The target is a type II toxin-antitoxin system RelE/ParE family toxin from bacteria.

Target sequence: MDKPFARRIAERINWLAANLDNIRPEPFTGDLAGFYKFRIGDYRIIYEILHDEQVIVIHEIGHRRDIYRRR

Starting binder sequence: QKKKKWAWVLLVLEENPDDDIYEIDVLIINPDGTTSILIAEYDLKTGKFENVSFTDEKKSKFSNVEKILKYAIKNYKRLKKLR

Backbone model:
Amino acid sequence: MDKPFARRIAERINWLAANLDNIRPEPFTGDLAGFYKFRIGDYRIIYEILHDEQVIVIHEIGHRRDIYRRR
Amino acid sequence: QKKKKWAWVLLVLEENPDDDIYEIDVLIINPDGTTSILIAEYDLKTGKFENVSFTDEKKSKFSNVEKILKYAIKNYKRLKKLR
Repeated sequence: MDKPFARRIAERINWLAANLDNIRPEPFTGDLAGFYKFRIGDYRIIYEILHDEQVIVIHEIGHRRDIYRRR
Repeated sequence: QKKKKWAWVLLVLEENPDDDIYEIDVLIINPDGTTSILIAEYDLKTGKFENVSFTDEKKSKFSNVEKILKYAIKNYKRLKKLR
């Protein structure tokens, strides 16, 4: 992952963290219940929200085609 | 919550095939916006982190990093199992 793209990913995740209380997280359902998805252009991240710790855990960043293959 | 600040953590896990040890690169964005990079090894047999180092003197202000990482690794395994 080159530096300009990595910076863009970090900026979008920073936005997510700053605005988490004001947005509606998009949940997975079924076997992936408890995980959420967030889109960054052609990429999606899979993340968790740890409310007690006030932390977002990013489990995966991948092209949306690759993430769909995991389902 | 108007005053709550979220940290976020990106985990990059690489399995070491020789010893059941995950090599972990962790990007931590602290609530104040500062960045910390943590490098560690997680031993699957003992459940302990080893060789933990930060990239500079700016350590994470994140007092429960080990707890977060253990939880994240558990859920990472759950995610991979569902494949």

All structures and binding changes here come from a prediction model and its interface score, with nothing measured in the lab.

Problem: What do the binder's helix mutations F62M and R78L do to the starting design?

Solution: The variant ranks lower, and the model cannot place it reliably. F62 originally rests against target V55, while R78 touches target F35 and hydrogen-bonds to the backbone of D31 and A33. Leucine's side chain cannot make those bonds, but either mutation could be responsible.

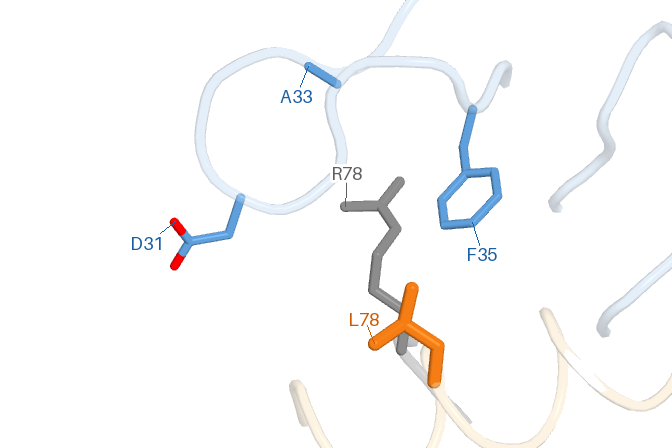
R78L near target D31, A33 and F35, with the old side chain gray, the new one orange and target residues blue. Here and below, any dashes link polar atoms that lie close in one sampled model; the description keeps to bonds found in a majority of the models.

Problem: How do L79K, L82M and R83K, at the binder's C-terminus, compare?

Solution: The rank is about the same, so the start remains the running best. L79 nestles among target F35, I46 and H59, whereas lysine only grazes H59. M82 gives up leucine's contacts with target D31 and L32, and position 83 contributes little either way. The binder shifts, and new backbone bonds from its W6 to target Q54 and I56 may compensate.

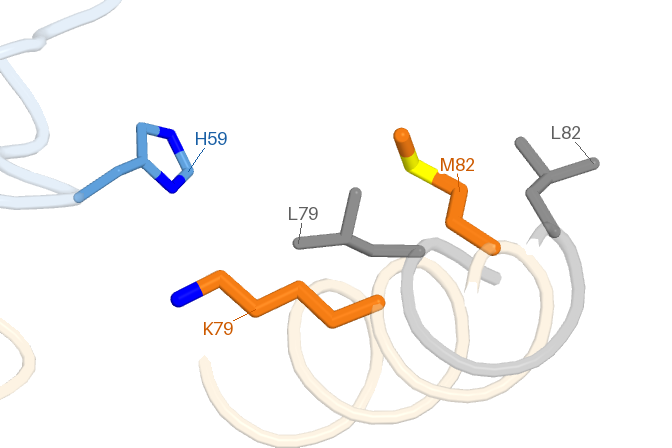
L79K and L82M near target H59, with the old binder laid onto the new pose.

Problem: What follows from K4R in the N-terminal loop and A72K in the helix?

Solution: Predicted binding is much the same. R4 reaches target A18, and K72 trades alanine's contact with target V57 for a hydrogen bond to the H59 backbone. Binder N75 loses its bond to target E48, so gains and losses may cancel.

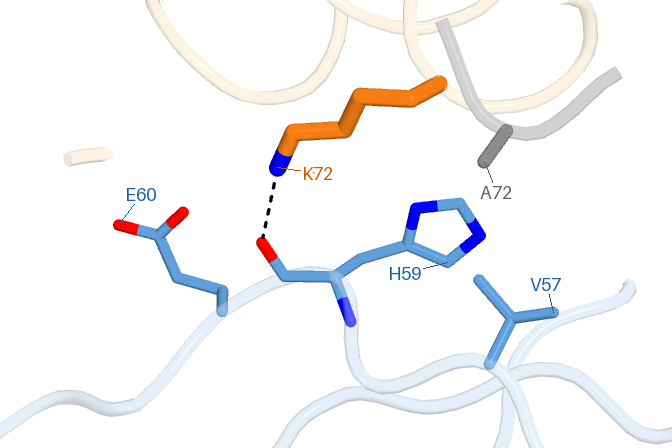
A72K with target V57, H59 and E60.

Problem: How does A72H fare alone?

Solution: It is a poorer predicted binder, with no dependable placement. A rigid imidazole may fit badly where alanine meets target V57, though the previous step's lysine suggests that size alone is not the reason.

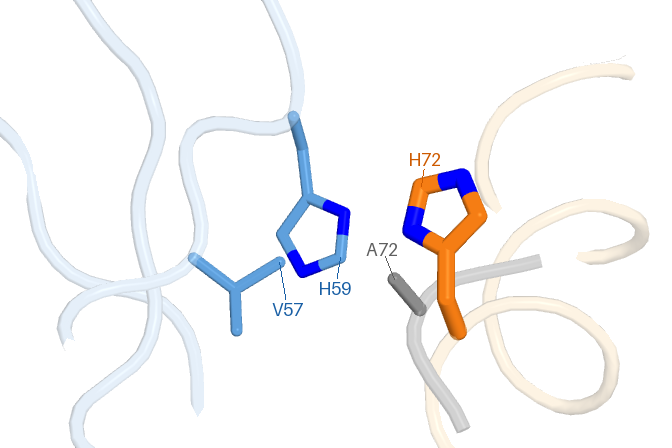
A72H beside target V57 and H59.

Problem: What about Q1S at the N-terminus and A7L in the first strand?

Solution: The score hardly moves. Neither residue at position 1 holds the target. A7 makes backbone hydrogen bonds to target Q54 and I56, while L7 merely brushes I56; the contacts do not explain why that costs so little.

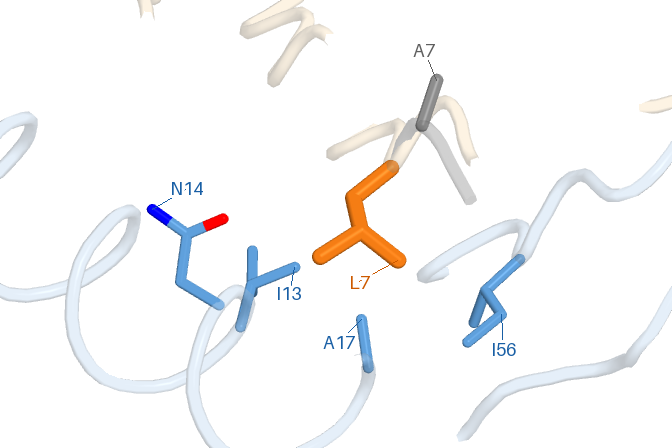
A7L near target I13, N14, A17 and I56, with the old binder laid onto the new pose.

Problem: What is the effect of L79V in the helix?

Solution: The variant is inferior by the score, and its position on the target is uncertain. Valine is shorter than leucine and less suited to helices, so it may fail to reach target F35, I46 and H59.

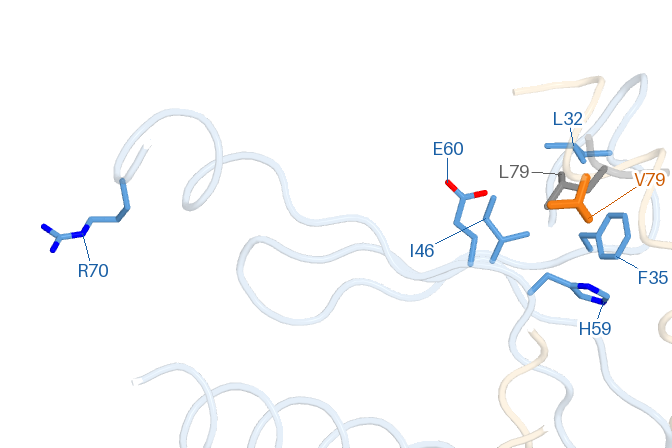
L79V with target L32, F35, I46, H59, E60 and R70.

Problem: How do W8I in the first strand and S63P in the helix perform?

Solution: They rank level with the running best. W8 touches target A10, I13, N14 and I56 and hydrogen-bonds to N14. Isoleucine drops that bond but meets target I13, A17 and I58, plausibly an even trade on this nonpolar surface. Position 63 has no lasting contact in either design.

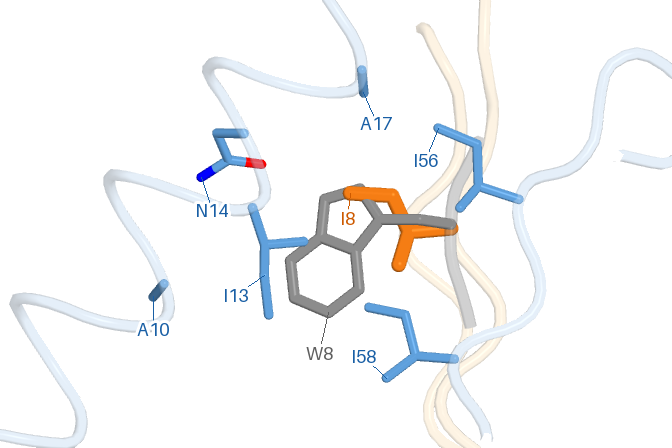
W8I among target A10, I13, N14, A17, I56 and I58.

Problem: What happens with Q1I and A72Y?

Solution: Expected binding is essentially unchanged. Position 1 stays free, and Y72 leans on target H59 in place of V57. Binder I68 and L79 lose some packing, perhaps the price of accommodating the ring.

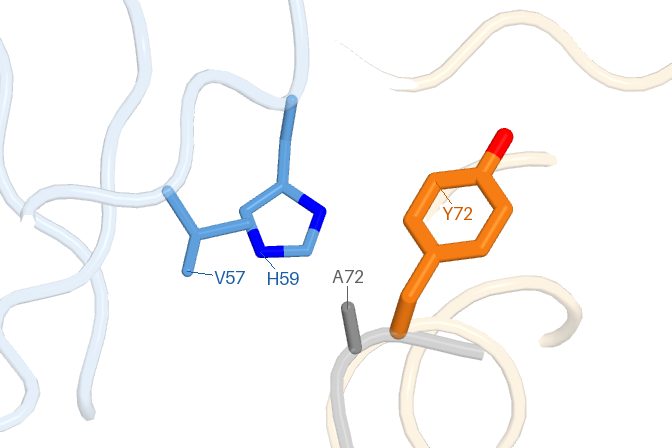
A72Y next to target V57 and H59.

Problem: How does the binder respond to V9K in the strand with N64T and R78V in the helix?

Solution: It ranks lower, and no trustworthy complex emerges. V9 normally touches target V55 and pairs through its backbone with I56 and I58, while N64 only skims target E53. A charge beside that nonpolar strand could hurt, as could losing R78's hydrogen bonds; this step cannot separate the causes.

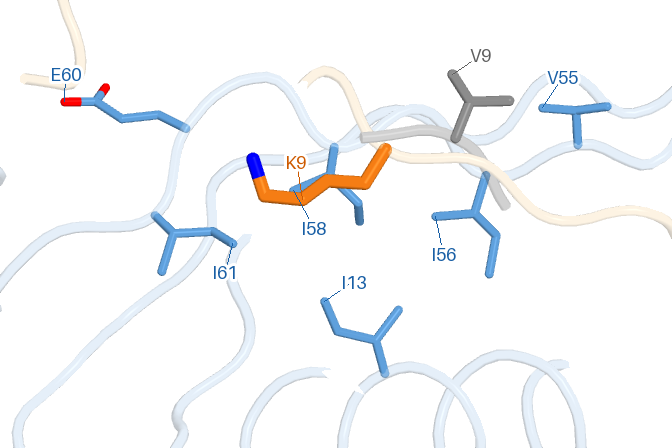
V9K near target I13, V55, I56, I58, E60 and I61, with the variant laid onto the earlier design's pose.

Problem: What do Q1L and V9A do?

Solution: The rank holds about steady. Position 1 again makes no lasting contact. A9 loses the contact with target V55 but keeps the backbone bonds to I56 and I58, suggesting that strand pairing matters more here than valine's bulk.

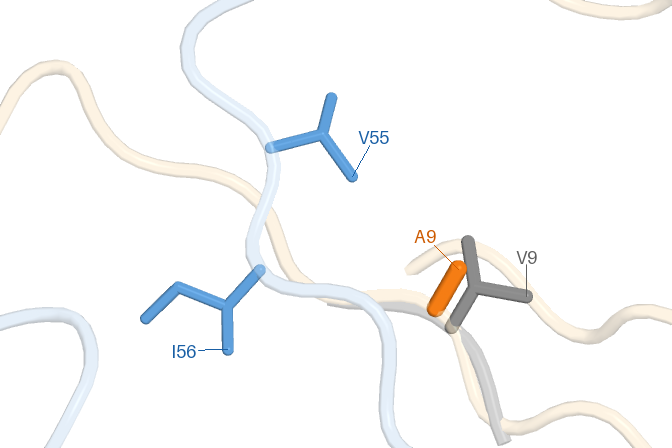
V9A with target V55 and I56.

Problem: What comes of the helix mutations N75M and R78Y?

Solution: This is expected to be a weaker binder, and the model finds no convincing placement. N75 lies against target F35 and hydrogen-bonds to E48, a bond methionine cannot supply. Every variant so far lacking R78 has ranked lower, but each carries other mutations too.

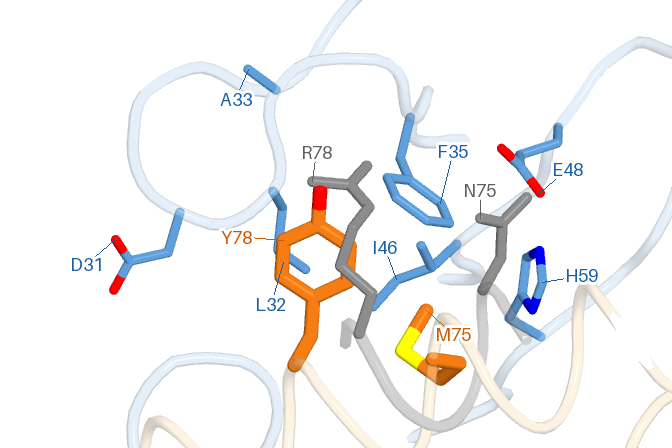
R78Y and N75M with target D31, L32, A33, F35, I46, E48 and H59.

Problem: How do K5P and R83Q, in the terminal loops, compare with the running best?

Solution: The variant ranks higher and becomes the running best. P5 settles against target Q54, which lysine only grazed. Q83 hydrogen-bonds to target E60, where arginine only brushed R70, a like charge. The strand pairing also slides, with binder W6 now bonding to the backbone of target Q54 and I56, and W8 to I56 and I58. Either mutation may supply the gain.

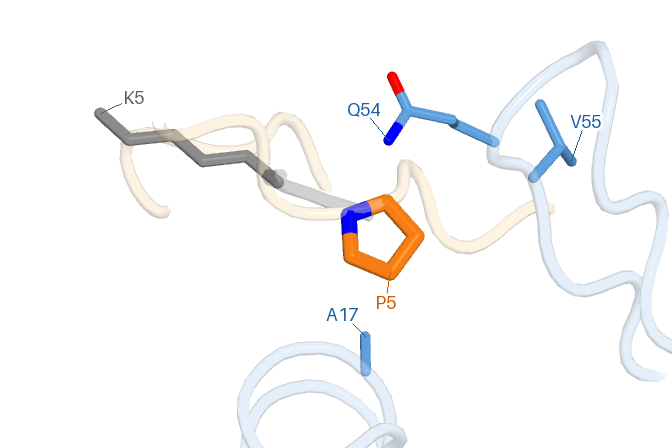
K5P beside target A17, Q54 and V55.

Problem: On this background, what does L79F do?

Solution: It is a poorer predicted binder. The ring keeps target F35 and I46 and adds L32 and E60, but loses H59. The binder moves and its W6 loses the backbone bonds, so phenylalanine may be too bulky to sit as leucine does.

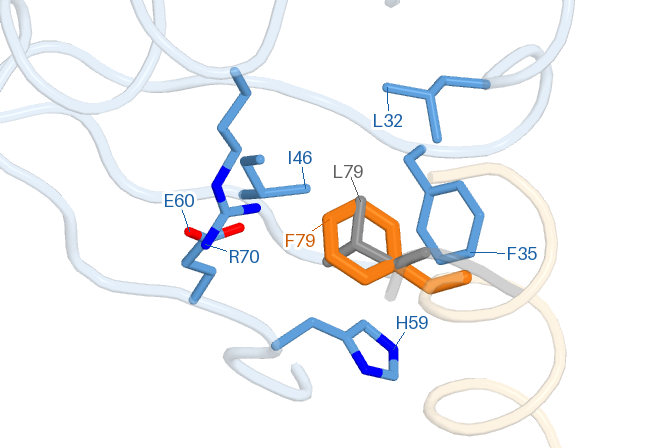
L79F with target L32, F35, I46, H59, E60 and R70.

Problem: What is the result of K3Y in the loop and Y76V in the helix?

Solution: The pair ranks lower. K3 rests against target Q54, whereas tyrosine only skims L20, D21 and I56. Position 76 swaps a faint contact with target H59 for one with I61. The binder shifts and its N75 loses target E48, which may contribute.

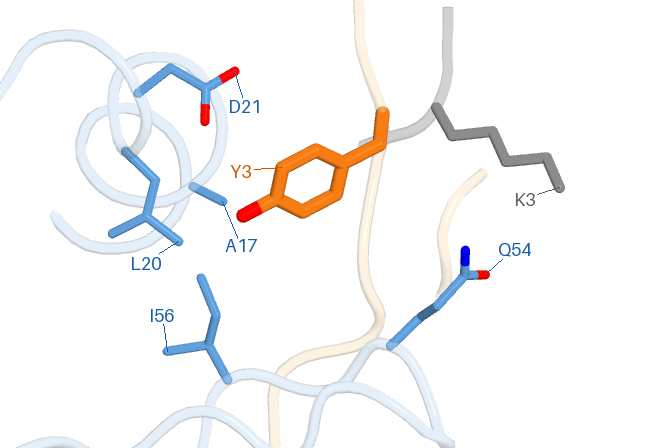
K3Y near target A17, L20, D21, Q54 and I56.

Problem: How does W8V fare?

Solution: It is inferior by the score. In the running best, W8 lies against target V55 and V57 and pairs with I56 and I58. Valine instead touches target I13 and I58 in a shifted pose, and may be too small to make up for what is lost.

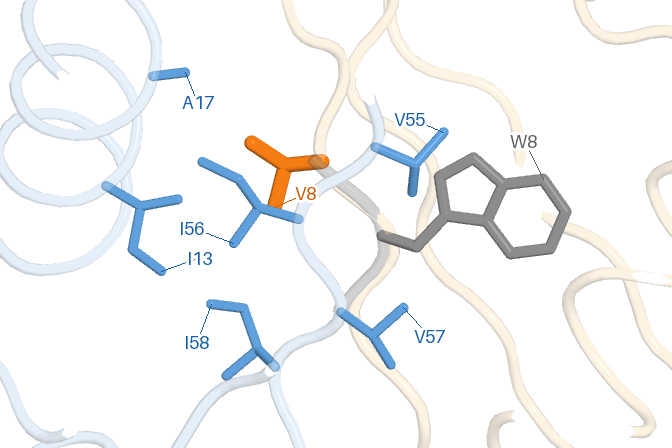
W8V with target I13, A17, V55, I56, V57 and I58.

Problem: What do the helix mutations I68V and Y76N bring?

Solution: The result is a better predicted binder, and both are carried forward. V68 touches target L50 and V55 as well as E53, isoleucine's partner. N76 hydrogen-bonds to target H59, which tyrosine hardly reached. The smaller side chains may let the helix seat better, though neither is tested alone.

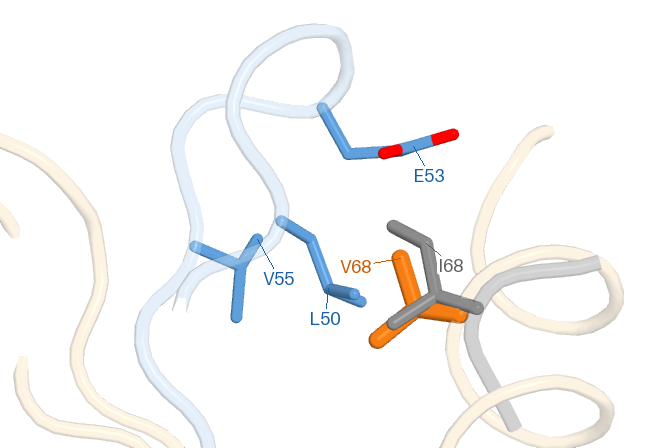
I68V against target L50, E53 and V55.

Problem: What happens with I29T in the second strand and N76Y in the helix?

Solution: The variant ranks far lower. I29 lies against target I13 and N14, while the smaller, polar threonine only brushes N14. Y76 forfeits the hydrogen bond to target H59. Both losses plausibly count, and binder P5 also comes away from target A17 and Q54.

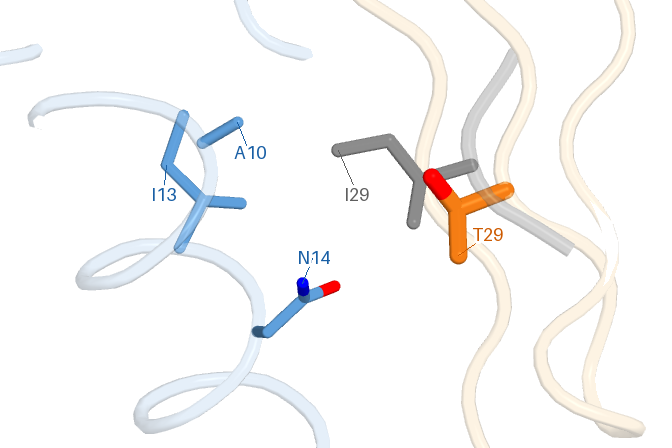
I29T near target A10, I13 and N14.

Problem: What does W8I do alone on the current running best?

Solution: It is superior by the score and is kept. Tryptophan's contact with target V55 and pairing with I56 and I58 give way to isoleucine's packing against I13 and A17 on the target helix. Binder W6 shifts to meet target A17 and L20 and hydrogen-bond to D21. Valine produced a similar shift yet ranked lower, so isoleucine's extra carbon may matter. The backgrounds differ, however, and W8I was neutral alongside S63P.

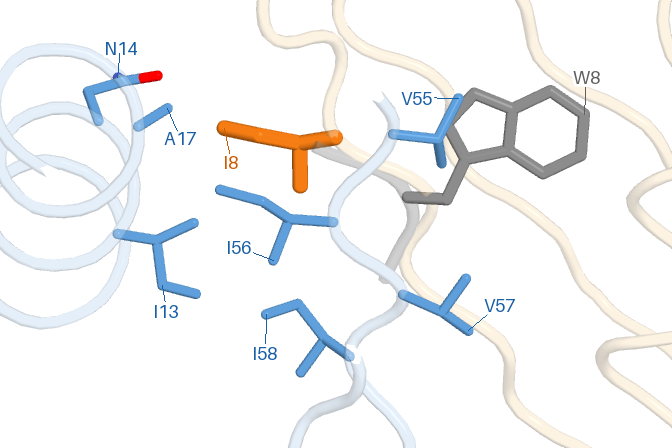
W8I with target I13, N14, A17, V55, I56, V57 and I58.

Problem: How do A7V and L10I in the strand combine with N75Q in the helix?

Solution: The variant is expected to be a stronger binder, and all three are kept. Each preserves its contacts: V7 pairs with target Q54 and I56, I10 touches I58, and Q75 meets F35 and hydrogen-bonds to E48. Binder K4 and Y71 gain contacts with target Q54 and E48, respectively. Valine and isoleucine favor strands and glutamine suits helices, which may explain the gain, but no mutation is isolated.

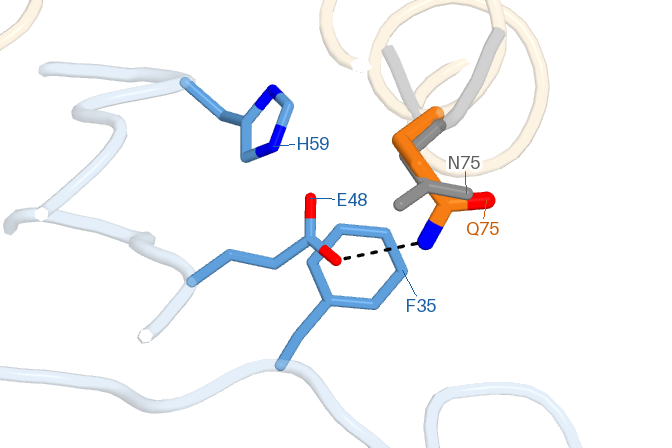
N75Q with target F35, E48 and H59.

This design is the best overall, ranking far higher than the start with a confidently predicted interface. It carries K5P, A7V, W8I, L10I, I68V, N75Q, Y76N and R83Q.

Final sequence: QKKKPWVIVILVLEENPDDDIYEIDVLIINPDGTTSILIAEYDLKTGKFENVSFTDEKKSKFSNVEKVLKYAIKQNKRLKKLQ

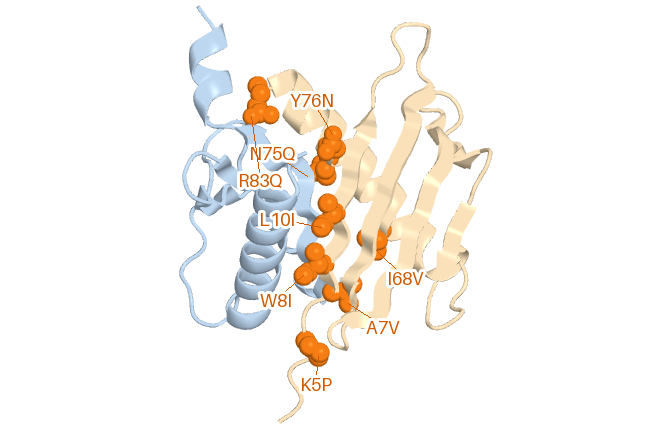
The final complex, with the target pale blue, the binder pale orange and side chains that differ from the start as orange spheres.

The predictions favor a binder strand whose positions 7, 9 and 11 pair with the backbone of target Q54, I56 and I58, and which carries nonpolar, strand-forming side chains. Binder W6 lies among target L20, I49 and H51, and isoleucine at position 8 covers target I13 and A17.

Along the binder helix, they favor small nonpolar residues at 68 and 72, although 72 tolerates some larger ones, and leucine at 79 against target F35, I46 and H59. Polar side chains supply the surrounding hydrogen bonds: Y71 and Q75 to target E48, N76 to H59, R78 to the D31 backbone, and Q83 to R44 and E60.

They disfavor binder valine at 8, histidine at 72, and valine or phenylalanine at 79. On the less certain evidence of combined mutations, they also argue against lysine at 9, threonine at 29, replacing R78 and restoring tyrosine at 76.